Researcher: The target is the CARD domain-containing protein from Trichoplax, and the binder is a 69-residue minibinder.

Target sequence: MVLSKYITDIIDKEYPQILSDVPLVDIVFDLRSIGLISDDEVDKLKDGCQSNKERIFHFIKILKSRSDDNYFQFCCILKDSQVTHIQDLGRKLEIEANASRNERDNLTSRNQATSSRTKASKSNI
Starting binder sequence: MSEEERERVRRLKRRVIQLIKYILSKVKGRRRRRIRRRIKRLRREYGQPDTAQGYHQIIRELNEIAARI

This is the structural model for those sequences.
């Protein structure tokens, strides 16, 4: 399972803020409880790293190996934080991913709005 | 309360349930009974009003429990 490239691009762009703001040791069990990380990965992130930089590095590798849904779950954990700048990061990561997905989906569908306009036929109005 | 805040509260409640399930899967016997009782008290005290603050308090306590098992 591989994270979509448009999301990995966001993670790479926002890496300095993720390193600065993500309270990884405080959310490791939340990440485990939703299945984003394994028990062994909890042990690694909790006790097996020498620095927060190493901890975030390992977490990002794990996150990039998971699903797009797991990424959005991670965003929700951040958005639901009590700390304002962590909430802001979670919203930023989610908004950027949604915007990029919508742009990609529109191009893939060619004319999603046009198709809807054509096929919906305005029958209920 | 706004629909956004209601949804946030629902997400936090789901996190509480998933943390409880994880914690109880890791303990057995007398320790499990003791932890279950502590969890029941936390939910009674903080989970009654359906608020983000209450669920955050529970999550904080569950993380402390998980860290010690």

Every structure here, and the direction of every binding change, is a computed prediction that no measurement has confirmed.

Researcher: True or false: compared with the parent sequence, L19M changes binding to the target very little.

Modeller: False; binding is predicted to deteriorate, and by a lot. Leu19 is on the binder's first helix, where it lies against the target's Phe29, Asp30 and Ser33. Met19 keeps only faint contact with all three. Probably the longer, more flexible side chain fills this spot less well, even though it is still hydrophobic. The parent sequence keeps Leu19.

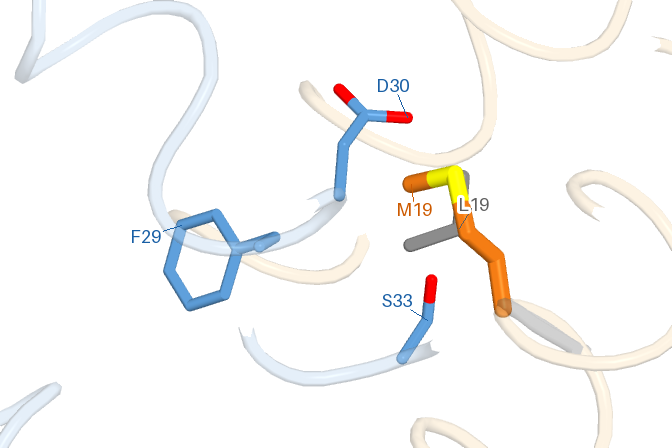
Close-up of L19M, with the old side chain in gray, the new one in orange and the target's Phe29, Asp30 and Ser33 in blue. These views use one predicted model apiece and draw its polar contacts as dashes; the text counts only contacts that most of the models share.

Researcher: In terms of binding, is the K26R mutant an improvement or a regression over the parent sequence?

Modeller: A regression, by prediction, though not one of the largest size. Lys26 sits further along the same binder helix and forms a salt bridge with the target's Asp39. Arg26 is modelled making that same salt bridge, so the contacts don't explain the loss. Keeping the charge is evidently not the whole story. Lys26 stays in the parent sequence.

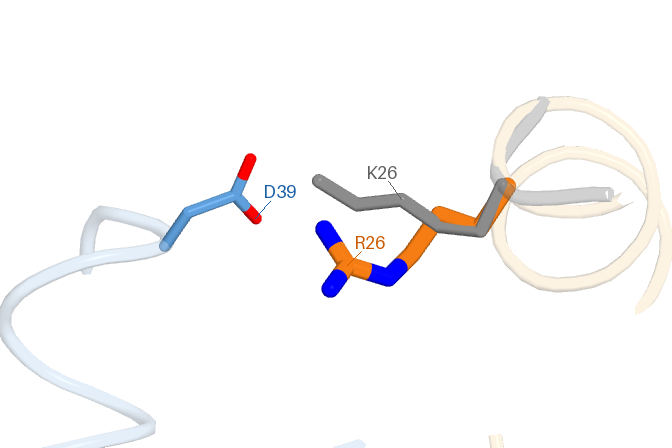
Close-up of K26R beside the target's Asp39.

Researcher: Would swapping the parent sequence for the R15K+K26H mutant improve our hit against the target?

Modeller: No, the prediction is a large setback. In the parent sequence, Arg15 on helix 1 rests against the target's Asp30 and Ile77 and forms a salt bridge with Asp30, while Lys26 pairs with Asp39. The mutant's binding pose is too uncertain to read new contacts from. One plausible weakness is that histidine is mostly uncharged at neutral pH, so it would pair less strongly with Asp39. The two changes come together, so neither can be singled out, and neither is kept.

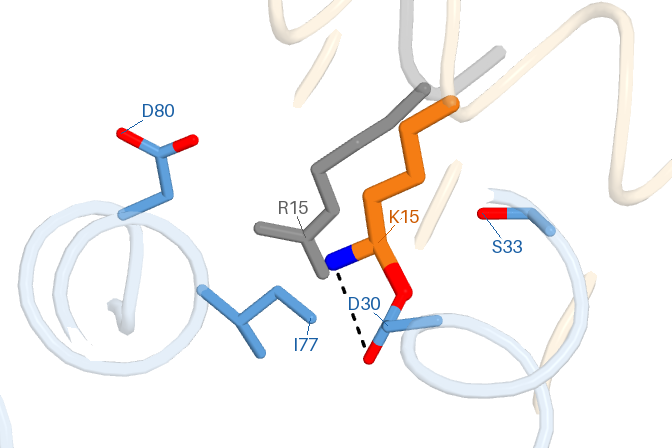
Close-up of R15K, with the target's Asp30, Ser33, Ile77 and Asp80.

Researcher: Assess whether L19R+R60F damages binding to the target.

Modeller: It does; predicted binding suffers badly. Leu19 provides hydrophobic contact with the target's Phe29 and also touches Asp30 and Ser33. Arg60, on the binder's third helix, hydrogen-bonds to the target's Gln82. With both replaced, the model no longer settles on a trustworthy pose. Phe60 cannot make a side-chain hydrogen bond, and Arg19 puts a charge where a greasy side chain was, so either could contribute. Both changes are dropped.

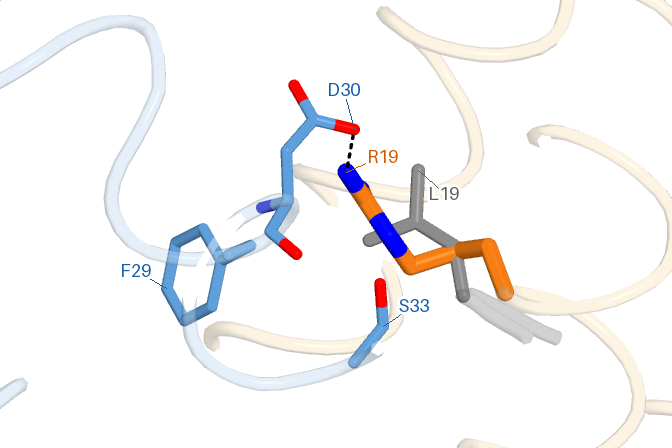
Close-up of L19R, with the target's Phe29, Asp30 and Ser33.

Researcher: How does R8Y+R15L change affinity for the target?

Modeller: It probably lowers it, with a large predicted drop. Arg8, near the start of helix 1, forms a salt bridge with the target's Asp80, and its side chain hydrogen-bonds to the backbone of Asp80 and Ser81. Arg15 pairs with Asp30. The mutant's pose is not dependable, but the chemistry suggests a reason: two positive charges facing acidic residues are gone. The pair can't be separated here, and the parent sequence is unchanged.

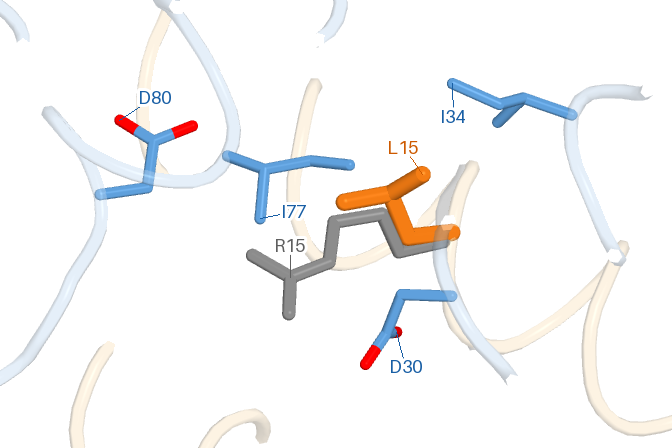
Close-up of R15L, with the mutant laid onto the earlier design's pose and the target's Asp30, Ile34, Ile77 and Asp80 shown.

Researcher: True or false: compared with the parent sequence, R8Y+Q18W changes binding to the target very little.

Modeller: False; binding is predicted to become much worse. Arg8 has the same role as before, gripping Asp80 and Ser81 of the target. Gln18, also on helix 1, sits against the target's Ser33. No reliable arrangement emerges for Tyr8 or Trp18. Tyrosine lacks arginine's positive charge, and tryptophan is far bulkier than glutamine, so both are suspects and neither is proven. The parent sequence retains Arg8 and Gln18.

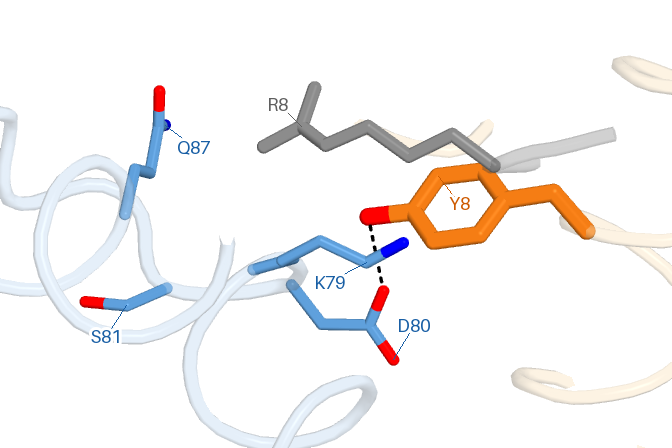
Close-up of R8Y, with the target's Lys79, Asp80, Ser81 and Gln87.

Researcher: In terms of binding, is the Q18E+N63D mutant an improvement or a regression over the parent sequence?

Modeller: A regression, and a large one according to the prediction. Gln18 touches the target's Ser33, and Asn63 on helix 3 rests against its Phe29. The new pose is too doubtful to interpret. Both changes add negative charge, and the target's Asp26 and Asp30 lie near position 63, so repulsion is a reasonable suspicion. The shares of the two changes remain unknown, and neither goes forward.

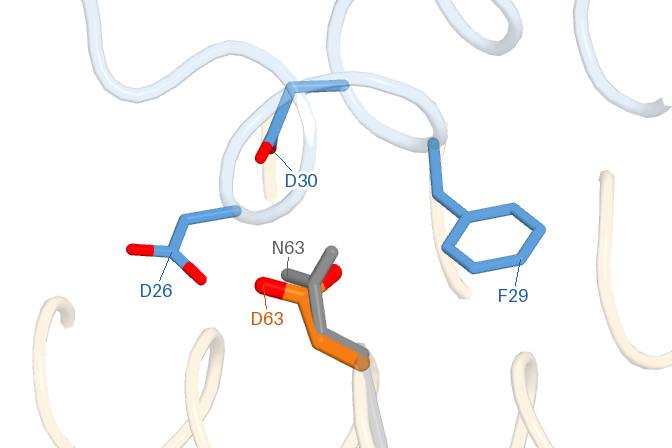
Close-up of N63D, with the mutant laid onto the earlier design's pose and the target's Asp26, Phe29 and Asp30 shown.

Researcher: Would swapping the parent sequence for the R8Q+R11L mutant improve our hit against the target?

Modeller: No, it's a marked setback in the prediction. Arg8 and Arg11 are both on helix 1, and both form salt bridges with the target's Asp80. Arg11 also lies against Cys76, although it sits close to the like-charged Lys79. The mutant gives no pose worth trusting. Replacing both arginines with uncharged residues removes the positive partners of Asp80, which probably matters. Both arginines stay.

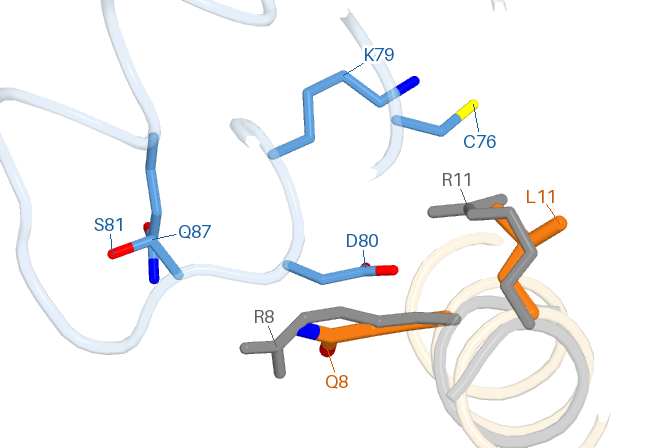
Close-up of R8Q and R11L, with the target's Cys76, Lys79, Asp80, Ser81 and Gln87.

Researcher: Assess whether R60E+N63L damages binding to the target.

Modeller: It does; the predicted loss is large. On helix 3, Arg60 hydrogen-bonds to the target's Gln82 and Asn63 leans on Phe29. After the changes, the model can't place the binder with confidence. Leu63 might have been expected to suit Phe29, but it has no polar group to offer the nearby aspartates, and Glu60 reverses a charge. Which of these counts more can't be told. The parent sequence stands.

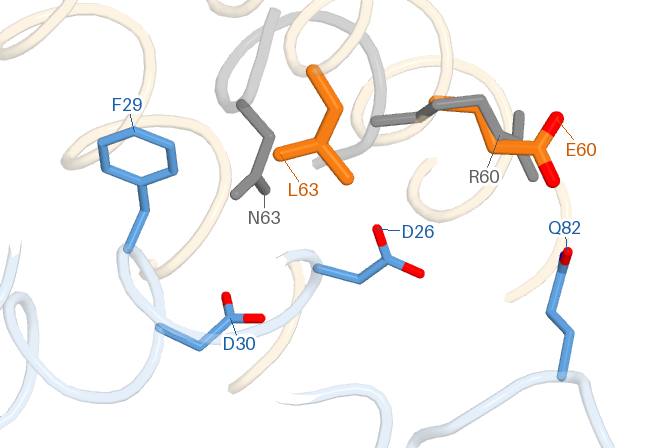
Close-up of N63L and R60E, with the target's Asp26, Phe29, Asp30 and Gln82.

Researcher: How does K21R+A67E change affinity for the target?

Modeller: It probably raises it; the mutant is predicted to bind better. Ala67, near the end of helix 3, rests against the target's Phe29. Glu67 instead forms a salt bridge with the target's Lys46. Position 21 on helix 1 has no steady target contact with either residue. The new pairing of opposite charges is the likeliest reason, though the changes weren't separated. There are small costs: Arg15 loses its contact with Ile77, and Lys26 comes close to the like-charged Arg32. Both changes are carried forward, so Arg21 and Glu67 join the parent sequence.

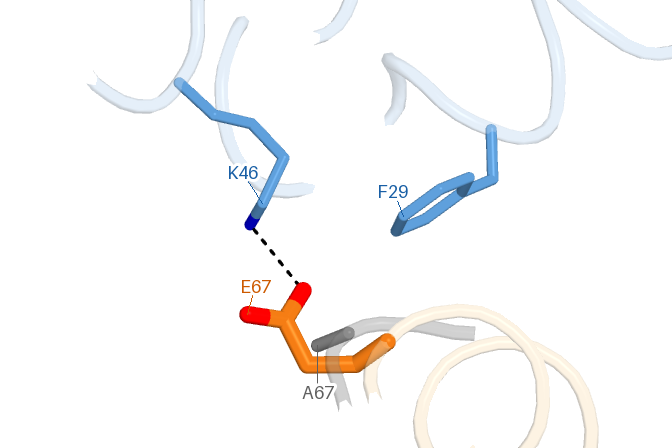
Close-up of A67E, with the target's Phe29 and Lys46.

Researcher: True or false: compared with the parent sequence, E4A+A66V changes binding to the target very little.

Modeller: False; binding is predicted to deteriorate sharply. Glu4, near the start of helix 1, forms a salt bridge with the target's Arg91, and Ala66 on helix 3 sits against Phe29. The mutant has no pose firm enough to compare. Ala4 can't hold a salt bridge, and Val66 is bulkier beside Phe29, so each is a possible cause. The parent sequence keeps Glu4 and Ala66.

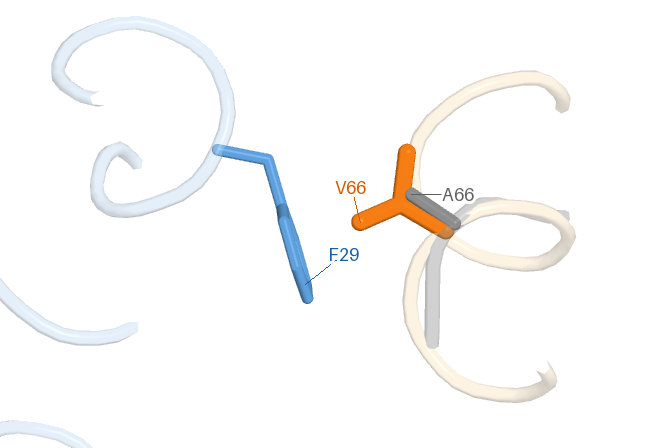
Close-up of A66V, with the mutant laid onto the earlier design's pose and the target's Phe29 shown.

Researcher: In terms of binding, is the N63H mutant an improvement or a regression over the parent sequence?

Modeller: An improvement, according to the prediction. In the present parent sequence, Asn63 makes only slight contact with the target's Asp26, Phe29 and Asp30. His63 forms a hydrogen bond with Asp30. Histidine is larger and still polar, which probably helps it engage the aspartate. Elsewhere, Leu19 loses its contact with Asp30, and Lys26 is no longer crowded by the target's Arg32. This change was made alone, so the gain belongs to it, and His63 enters the parent sequence.

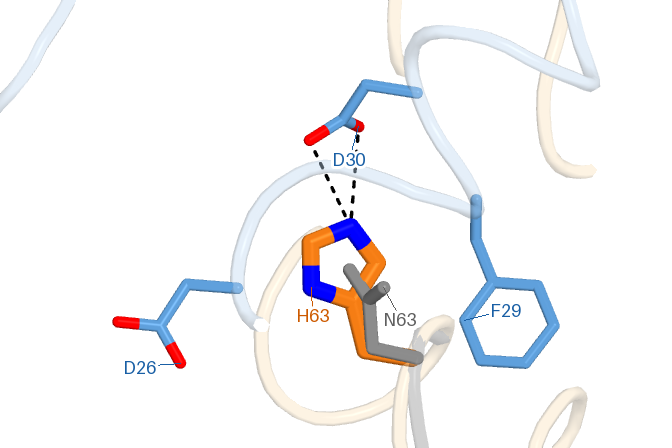
Close-up of N63H, with the target's Asp26, Phe29 and Asp30.

Researcher: Would swapping the parent sequence for the Q18N+Q57M mutant improve our hit against the target?

Modeller: Yes, an improvement is predicted. Gln18 has only loose contact with the target's Ser33 and Ile34, whereas Asn18 settles against Ser33. Position 57 on helix 3 has no steady target contact before or after. The shorter asparagine may simply fit better, but Met57 can't be ruled out as a contributor. The gain comes even though Arg60 loses its hydrogen bond to the target's Gln82. Asn18 and Met57 are both carried forward.

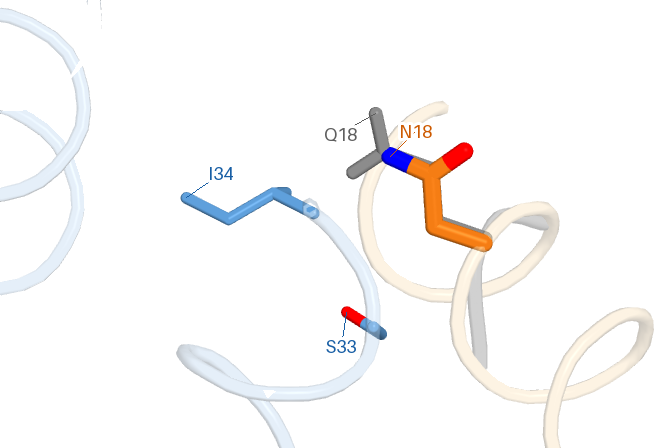
Close-up of Q18N, with the target's Ser33 and Ile34.

Researcher: Assess whether R8H+L19H damages binding to the target.

Modeller: It does, and the predicted damage is large. His8 still touches the target's Asp80 and hydrogen-bonds to it, but the bonds from Arg8 to the backbone of Asp80 and Ser81 are gone. His19 keeps contact with Phe29 and Ser33 and even adds a hydrogen bond to Asp30. On contacts alone, so large a loss is not explained. Histidine is more polar than leucine, which may cost something beside Phe29. The parent sequence keeps Arg8 and Leu19.

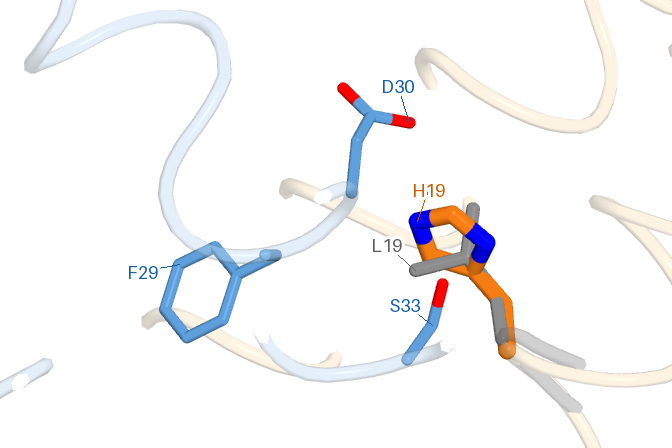
Close-up of L19H, with the target's Phe29, Asp30 and Ser33.

Researcher: How does E67D change affinity for the target?

Modeller: It probably leaves it about unchanged. Glu67 touches the target's Phe29 and forms a salt bridge with Lys46, and the shorter Asp67 is modelled doing both. Arg15 also picks up a salt bridge with Asp80, without a clear predicted benefit. The likely reading is that the negative charge matters more here than the side chain's exact length. With no gain to bank, the parent sequence keeps Glu67.

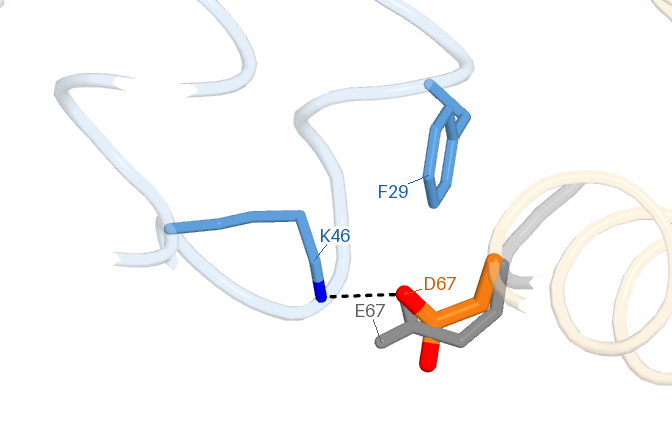
Close-up of E67D, with the target's Phe29 and Lys46.

Researcher: True or false: compared with the parent sequence, R8H+E67Y changes binding to the target very little.

Modeller: False; binding is predicted to deteriorate, plainly but not drastically. His8 hydrogen-bonds to the target's Asp80 but gives up Arg8's bonds to the backbone of Asp80 and Ser81. Tyr67 still touches Phe29 and Lys46, yet the salt bridge with Lys46 is lost. His63 gains contact with Asp30, which doesn't make up the difference. Losing charged or hydrogen-bonding partners at both ends of the interface is a likely cause, with the shares unresolved. Neither change is kept.

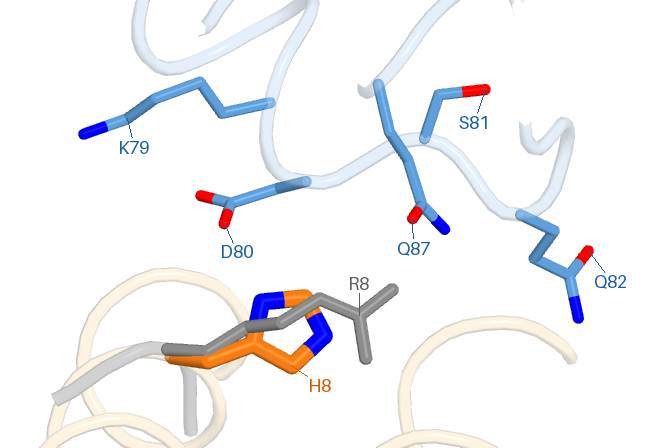
Close-up of R8H, with the target's Lys79, Asp80, Ser81, Gln82 and Gln87.

Researcher: In terms of binding, is the R15F+I59R mutant an improvement or a regression over the parent sequence?

Modeller: A regression, with a large predicted loss. Phe15 gives up Arg15's salt bridge with the target's Asp30 and moves into contact with Ile34, Cys76 and Ile77. On helix 3, Ile59 has only slight contact with Asp30, while Arg59 forms a salt bridge with it and hydrogen-bonds to the backbone of Asp26. So the salt bridge to Asp30 is replaced from another position, and binding still falls. Tyr22 on helix 1 also loses its hydrogen bond to Asp39, but the contacts don't fully account for the result. The parent sequence is unchanged.

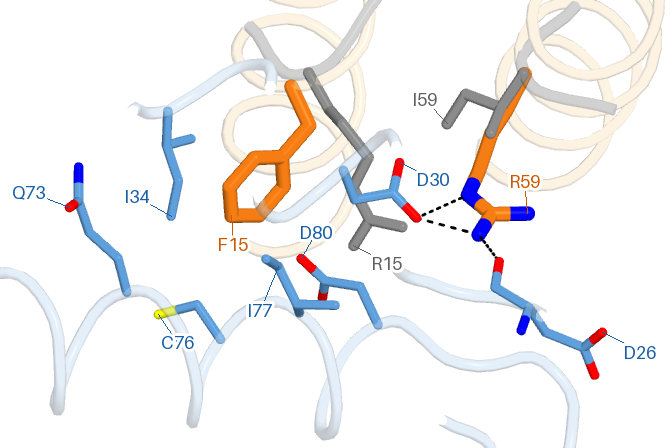
Close-up of R15F and I59R, with the target's Asp26, Asp30, Ile34, Gln73, Cys76, Ile77 and Asp80.

Researcher: Would swapping the parent sequence for the H63N mutant improve our hit against the target?

Modeller: No, a setback is predicted. This puts back the original asparagine, and the hydrogen bond from His63 to the target's Asp30 gives way to slight contact with Asp26, Phe29 and Asp30. Tyr22 loses its hydrogen bond to Asp39, and Lys26 is again close to Arg32. The lost bond to Asp30 is the likely reason, and the result mirrors the gain from N63H. His63 stays.

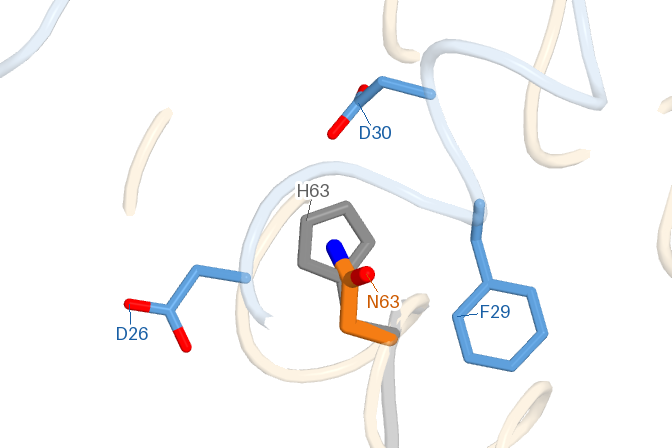
Close-up of H63N, with the target's Asp26, Phe29 and Asp30.

Researcher: Assess whether R15K+K26I damages binding to the target.

Modeller: It does; predicted binding suffers heavily. Lys15 forms salt bridges with both Asp30 and Asp80 of the target, but its contact with Ile77 is gone. Ile26 has no steady target contact, so the salt bridge between Lys26 and Asp39 disappears. Arg8 also loses some contact with Asp80. An uncharged side chain can't replace lysine opposite an aspartate, which probably explains part of the loss. Both changes are rejected.

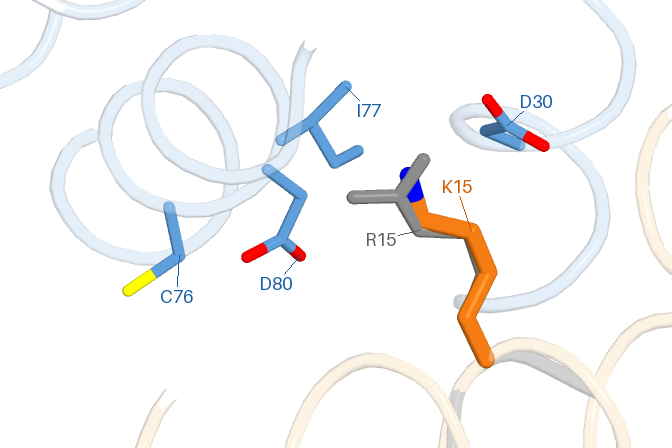
Close-up of R15K, with the target's Asp30, Cys76, Ile77 and Asp80.

Researcher: Which sequence is the overall best, then?

Modeller: The Q18N+Q57M mutant, which also carries K21R, A67E and N63H. It is predicted to bind far better than the starting sequence.

Final binder sequence: MSEEERERVRRLKRRVINLIRYILSKVKGRRRRRIRRRIKRLRREYGQPDTAQGYHMIIRELHEIAERI

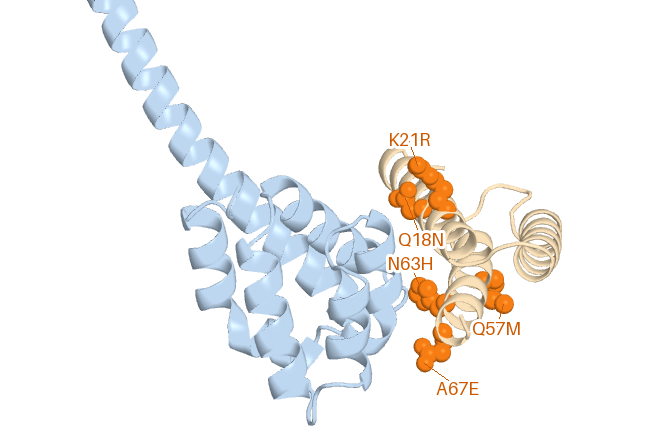
The whole final complex, with the target in pale blue, the binder in pale orange and the side chains that differ from the start as orange spheres.

Researcher: What does this target want from a binder?

Modeller: The predictions favor a first helix that sets positive charges against the target's acidic residues. Arg8 and Arg11 face Asp80, Arg15 faces Asp30, and Lys26 faces Asp39. Every replacement tried at these four positions comes out worse, but only K26R was tested alone, so the blame at the other three is shared with partner changes. K26R and R15K also warn that a matching charge may not be enough.

Between those charges, position 19 favors leucine against Phe29 and Ser33. Even methionine alone costs a lot, and arginine and histidine also fail in company. Position 18 seems to favor a small polar residue beside Ser33: asparagine does well, while tryptophan and glutamate appear in losing pairs.

On the third helix, position 63 favors histidine, which can hydrogen-bond to Asp30. That is the best-supported lesson, since the change helps alone and its reversal hurts. Position 67 favors a negative charge facing Lys46, with glutamate and aspartate about equal. Ala66 is best left small beside Phe29, though valine was tried only together with the loss of Glu4. Arg60 is less clear: its replacements appear in losing pairs, yet its hydrogen bond to Gln82 is absent from the best design.

What to avoid, on these predictions, is removing positive charge near Asp30, Asp39 and Asp80, adding negative charge near Asp26 and Asp30, and disturbing Leu19. A new contact in the model is no guarantee either, as L19H and I59R both gain bonds within mutants that are predicted to bind much worse.